Q: The target is a DUF2141 domain-containing protein from Alphaproteobacteria: MPPARADTLVVTVRDIRSSEGDIRIALYNSADNFLVDGRTAATQSLSAQEGAVTFVFANLRPGIYAAAAFHDENRSGDFDTNFIGLPREGYGFSNGARALLGPPAFEDASVELVRSSAETDLPMNY

The starting nanobody is: QVQLVESGGGLVQAGGSLRLSCAASGSIRSILTMGWYRQAPGKQRELVAAISRDGEIAYADSVKGRFTLSRDNAKNTVYLQMNSLKPEDTAVYYCNVFAFETYWGQGTQVTVSS

Predicted complex (target, then binder):
């Protein structure tokens, strides 16, 4: 019988440099799904606020989660100029996991959700 | 939605050279890293070379001094120049792009005969 969907994960996205655009965040619930297109457990988007924005993910099953977020400052979404034609977007992972030479490991960004609620920080890097 | 087009693999004698190319296209947000991994039969996939959006480049120890990664930002393309190839370099080489999501090429075979 699968675990009930009643738990809440709170993610505070920190170090947001401007109030322009949106903060977009995704949750992943396994290493195999981590950062794989189409494999998110949940997603949200909120208007950016300089400093911090808090996301609440309700109705989750207990488990291990990782979050990734980026700051879409221009709401551009453009795909053909990603290296050159756009400002550097902010990005971050829960627990401050870093993407130095590739994606961080799921385990480095993991938050355990076992008893109704958990909280984690997600510092933005520009 | 995201496509990676790899090219440049093949068969070469030891001491020879090959140049791999990987072009990313489609619905790609900001690219954080691009690079190459390889997988020989019976082994785990391993990093060969990668470049970050800051321009920092890393190489596996086994290829330093022989392989050179470069990129063309206007084309979202990375190149791997492979010189002084050894039989141990025989593997399927996979392009990898990390842009908040991870994308892999289909792989290109590199075979180095002794």
């Amino acid at each position: 019988m699968p675990p009930a969907r009643a738990d809440t994960l709170v993610v505070t996205v920190r170090d947001i440099r401007s109030s322009e655009g949106d903060i977009r965040i995704a949750l992943y619930n396994s290493a195999d799904n981590f950062l794989v297109d189409g494999r998110t457990a949940a997603t949200q988007s909120l208007s950016a606020q300089e400093g911090a924005v808090t996301f609440v993910f309700a109705n989750l099953r207990p488990g291990i989660y990782a979050a990734a977020a980026f700051h879409d400052e221009n709401r551009s979404g453009d795909f053909d100029t990603n290296f050159i034609g756009l400002p550097r977007e902010g990005y971050g992972f829960s627990n401050g996991a870093r993407a130095l030479l590739g994606p961080p490991a799921f385990e480095d960004a993991s938050v355990e959700l076992v008893r109704s609620s958990a909280e984690t920080d997600l510092p933005m890097n520009y | 939605q995201v496509q990676l087009v790899e090219s440049g693999g093949g068969l070469v004698q030891a001491g020879g050279s090959l140049r791999l190319s990987c072009a990313a296209s489609g619905s790609i947000r900001s690219i954080l890293t691009m690079g190459w991994y390889r997988q020989a039969p019976g082994k785990q996939r391993e990093l060969v070379a990668a470049i970050s959006r800051d321009g920092e480049i890393a190489y596996a120890d086994s290829v330093k001094g022989r392989f050179t990664l470069s990129r063309d930002n206007a084309k979202n393309t990375v190149y791997l120049q492979m010189n002084s190839l050894k039989p141990e370099d025989t593997a399927v080489y996979y392009c990898n792009v990390f842009a908040f999501e991870t994308y892999w090429g289909q792989g290109t075979q590199v075979t180095v005969s002794s």

A: All structures and mutation effects here are computed predictions, not measurements.

Q: Numbering each chain sequentially, what does R53Q+D54A+F98Y do to the nanobody?

A: Predicted binding is greatly reduced. In the starting baseline, CDR2 residue R53 contacts target R88, E89 and Y91, D54 forms a salt bridge with target R88, and CDR3 residue F98 sits among nonpolar target residues including L35, F93 and P103. The mutant cannot be placed reliably, so its contacts cannot show which mutation is responsible.

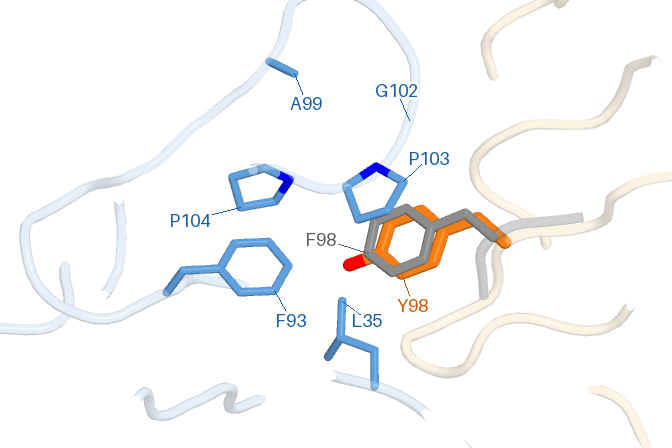
F98Y is shown with the old side chain gray, the new one orange, and target residues including L35, F93 and P103 blue. Dashes in these pictures mark polar contacts in a single prediction; the description keeps to bonds found in a majority of the models.

Q: What about E101I in CDR3?

A: It is predicted to strengthen binding. The glutamate lies against target L35 and close to the negative charge of D37. Isoleucine keeps both neighbors and adds target V36, so the gain probably reflects less repulsion and more nonpolar contact. This mutant becomes the baseline.

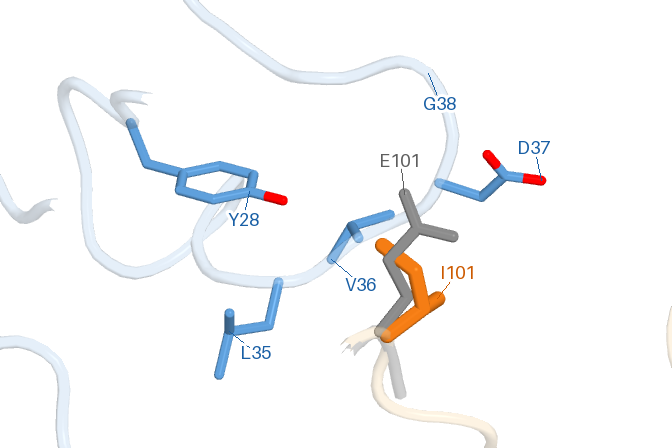
E101I appears beside target L35, V36 and D37.

Q: How does E56L+T102V fare?

A: The predicted effect is positive, and both mutations are kept. In CDR2, E56 has no stable partner, whereas leucine reaches target L101. In CDR3, valine retains threonine's backbone hydrogen bond to target L35 and adds packing against L35 and P103. Both bring nonpolar surfaces together, though their contributions cannot be separated.

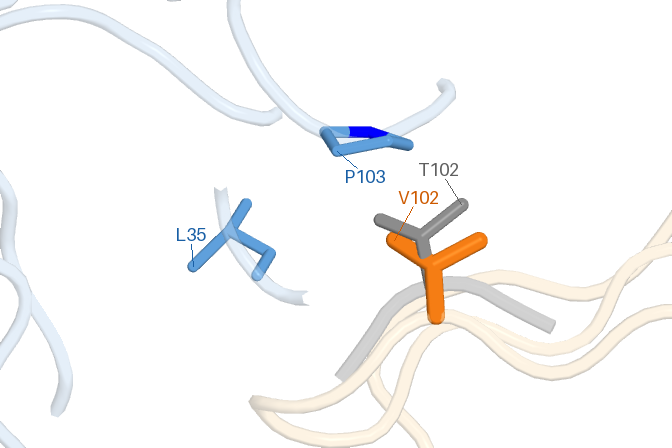
T102V is drawn with target L35 and P103.

Q: And I28Q+A58G?

A: This mutant is predicted to bind better and becomes the baseline. CDR1 position 28 trades a glancing contact with target T81 for equally light ones with G77, D78 and F79. In CDR2, glycine loses most of alanine's contact with target L101. These contacts do not explain the gain.

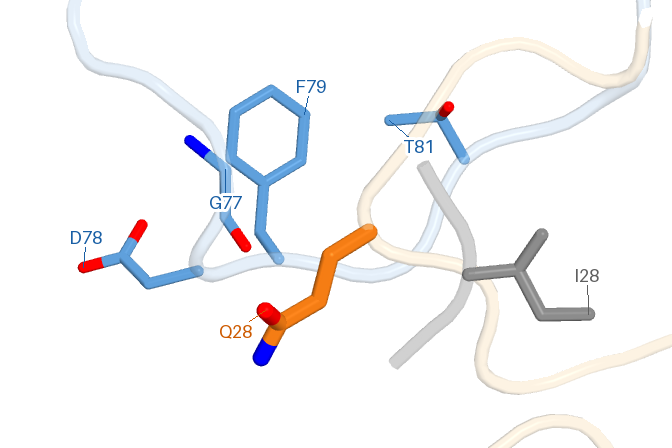
I28Q is shown near target G77, D78, F79 and T81.

Q: What happens with Q28I+T33S+I101E?

A: Predicted binding is reduced, so the baseline stays. Position 28 returns to grazing target T81, and serine at CDR1 position 33 loosens contact with target L101 and G102. Glutamate again sits near target D37, a plausible cost since removing that charge alone is computed to help.

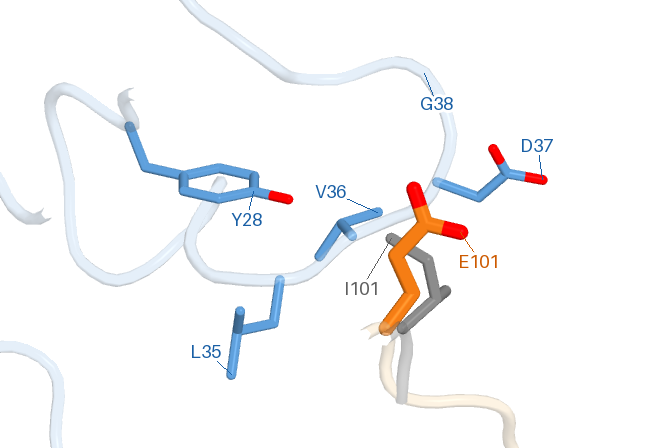
I101E appears with target L35, V36 and D37.

Q: What is the effect of L32I+F100R?

A: Predicted binding is essentially unchanged, and the mutant is not adopted. Either side chain at CDR1 position 32 rests against target Y91. In CDR3, arginine keeps phenylalanine's contact with target F70 and gains a salt bridge to E89, but loses target A68, A69 and Y91 and approaches the positive R24. Gains and losses may cancel.

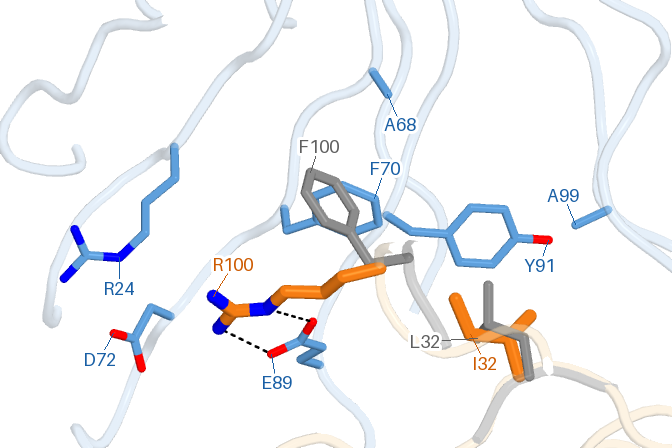
F100R and L32I are shown amid target R24, F70, E89 and Y91.

Q: How about G26L+S27N+A50Y?

A: It is computed to be strongly unfavorable. Neither new CDR1 residue, L26 or N27, holds a contact, and S27's light touch on target F79 to T81 disappears. In CDR2, tyrosine meets target L101 as alanine does, but the binder shifts and its T33 loses that residue. Crowding at position 50 is possible, though the CDR1 mutations could also matter.

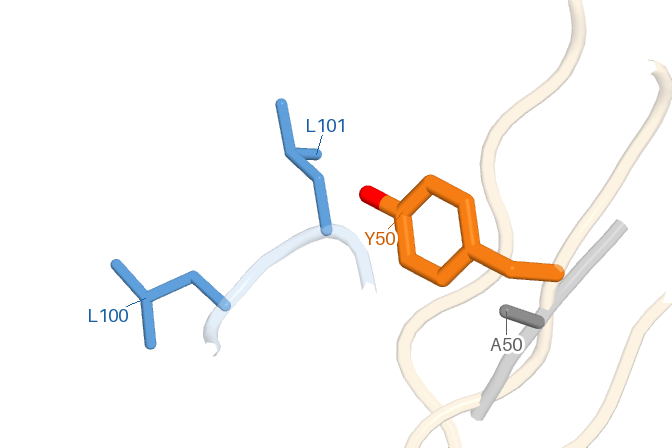
A50Y is drawn beside target L100 and L101.

Q: What does S30K+V102W do?

A: It is predicted to weaken binding greatly. CDR1 position 30 gives up its hydrogen bond to target E89 and instead lies along target F79 to N82. Tryptophan keeps the backbone bond to target L35, but binder F98 loses target A99 and P104. The larger side chains may make their new contacts at the expense of more useful ones.

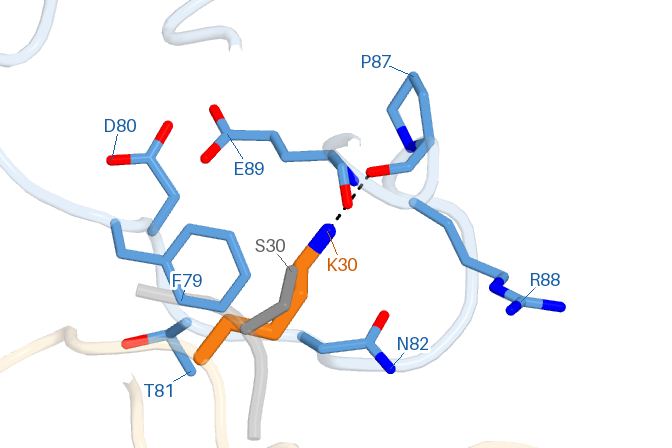
S30K appears with target F79 to N82 and P87 to E89.

Q: And L32I+F98W+F100R?

A: Predicted binding is improved, and all three mutations enter the baseline. I32 stays against target Y91. Tryptophan keeps target F93 and P103 while exchanging L35, A99 and P104 for Y91 and G102. The binder shifts, with R100 forming salt bridges to target D72 and E89, and R29 gaining a backbone hydrogen bond to that same glutamate. Since L32I+F100R alone is neutral, F98W makes the difference in this setting, perhaps by seating the arginines better.

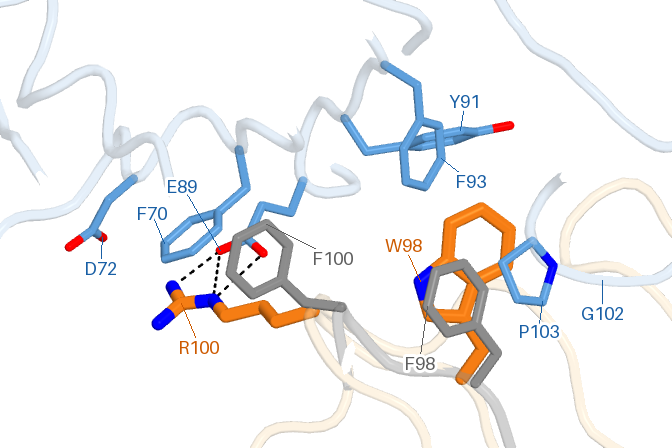
F98W and F100R are shown with target D72, E89, Y91, F93 and P103.

Q: What comes of R29K+R53K?

A: The predicted effect is negative. In CDR1, R29's salt bridges to target D72 and E89 vanish, and lysine only brushes target F83 and L86. At position 53, contacts with target R88, E89 and Y91 give way to a hydrogen bond to the L86 backbone. Charge is preserved, so arginine's reach or hydrogen-bonding geometry probably matters at one or both sites.

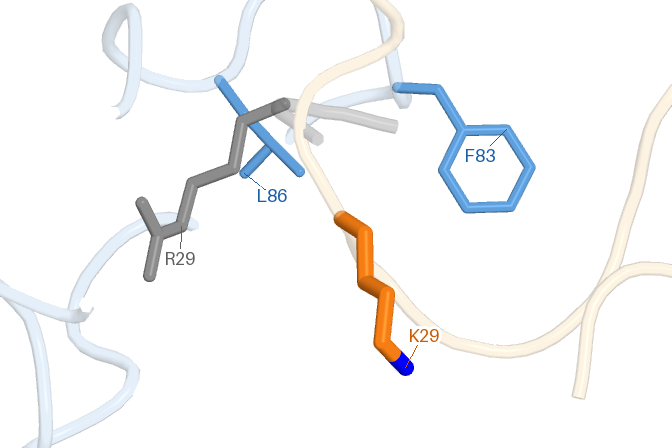
R29K is shown near target F83 and L86, with the old binder overlaid on the new pose.

Q: How does W98V compare with the baseline?

A: It is predicted to bind worse. Valine still meets target G102 and P103 but no longer reaches Y91 or F93. This single mutation suggests that the large ring is valuable because it spans both the loop and the aromatic pair.

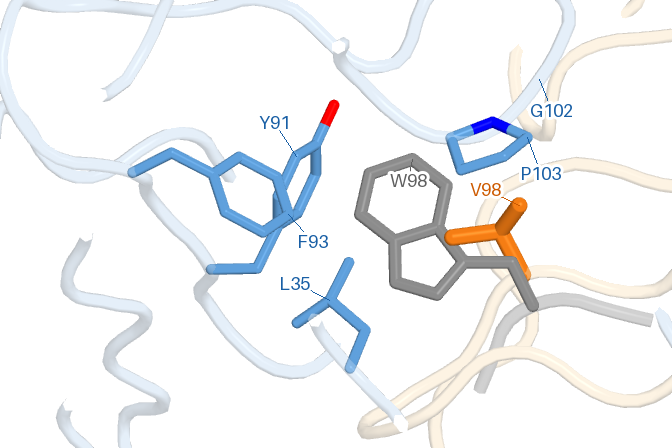
W98V is drawn among target Y91, F93, G102 and P103.

Q: What about S52F+D54Q in CDR2?

A: The pair is computed to be unfavorable. Phenylalanine makes fuller contact with target L100 than serine does, while glutamine stays beside target R88 without the salt bridge. The binder also moves, and its R29 loses the bridge to target D72. The added nonpolar contact apparently does not offset these losses.

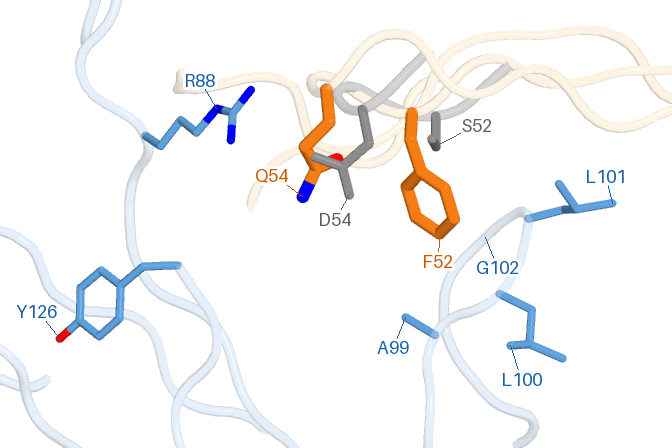
S52F and D54Q appear with target R88, L100 and L101.

Q: And A50F+R53T?

A: Predicted binding is sharply reduced. Phenylalanine presses against target L101, which alanine only grazes, but threonine loses all of arginine's contacts with target R88, E89 and Y91, and the binder shifts. Either the bulk at 50 or the missing arginine could be responsible.

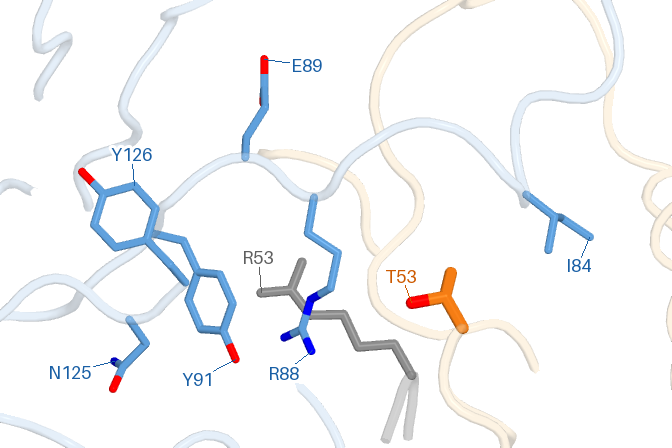
R53T is shown with target R88, E89 and Y91.

Q: What happens with I32V+W98N?

A: The predicted effect is strongly negative. No dependable arrangement of the complex emerges, so the new contacts are unknown. Both baseline residues lean on target Y91, and shrinking them while making position 98 polar plausibly leaves that aromatic surface poorly covered.

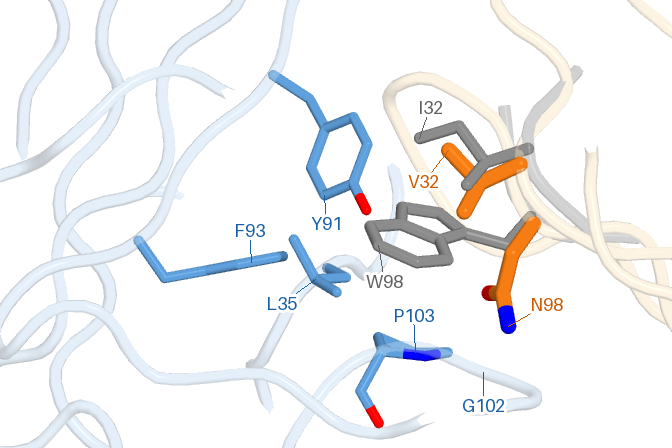
W98N and I32V are overlaid on the earlier design's pose, near target Y91, F93 and P103.

Q: How does W98F+A99S+V102T in CDR3 fare?

A: This mutant is predicted to bind worse. Phenylalanine regains target L35 and A99 but loses Y91 and G102. Binder position 99 has no lasting contact either way, and threonine keeps the backbone bond to target L35 without valine's packing. The binder shifts and R29 loses contacts, consistent with tryptophan helping to set the pose, though no mutation is isolated here.

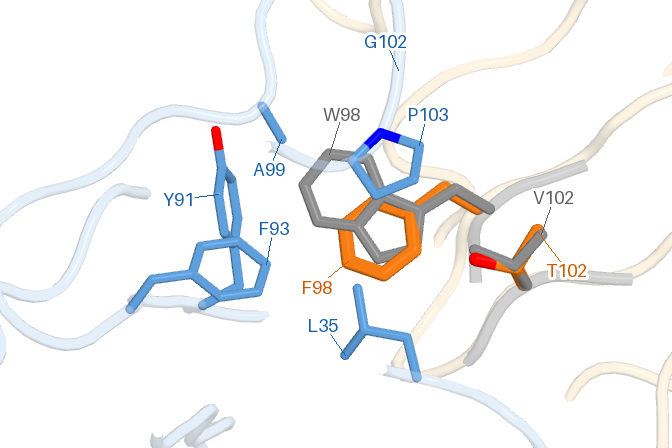
W98F and V102T are drawn with target L35, Y91, F93 and P103.

Q: What does R29N+I32V+W98I do?

A: It is predicted to weaken binding substantially. Asparagine only skims target E89, without arginine's salt bridges. Valine still meets target Y91, but isoleucine at 98 keeps just target G102 and P103, and the pose changes. Losing charge pairing and aromatic contact together may explain the large drop.

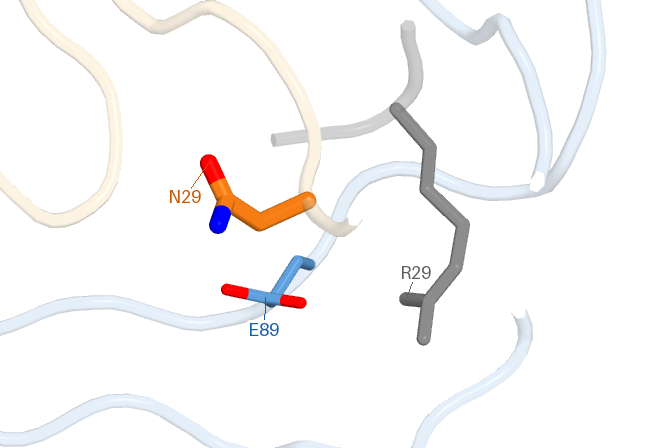
R29N appears beside target E89, with the old binder overlaid on the new pose.

Q: Which design comes out best overall?

A: The baseline carrying I28Q+L32I+E56L+A58G+F98W+F100R+E101I+T102V is predicted to bind far better than the start, with a confidently modelled interface. Its sequence is: QVQLVESGGGLVQAGGSLRLSCAASGSQRSIITMGWYRQAPGKQRELVAAISRDGLIGYADSVKGRFTLSRDNAKNTVYLQMNSLKPEDTAVYYCNVWARIVYWGQGTQVTVSS

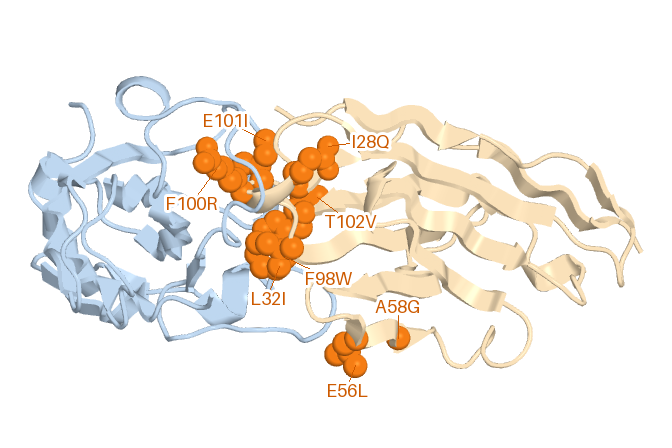
The final complex has the target pale blue, the binder pale orange, and side chains that differ from the start as orange spheres.

Q: What does this target want from a binder?

A: The predictions favor tryptophan at binder position 98, spanning target Y91, F93, G102 and P103, with an aliphatic residue at 32 beside Y91. They favor arginines at 29 and 100 facing target D72 and E89, although R100 is part of a gain only alongside W98. Nonpolar side chains suit binder position 56, against target L100 and L101, and binder positions 101 and 102, against target L35.

Binder S30, T33, R53 and D54 appear worth keeping, though each is changed only alongside other mutations. The predictions disfavor a negative charge near target D37, smaller residues at 98 and, less certainly, bulky rings at 50.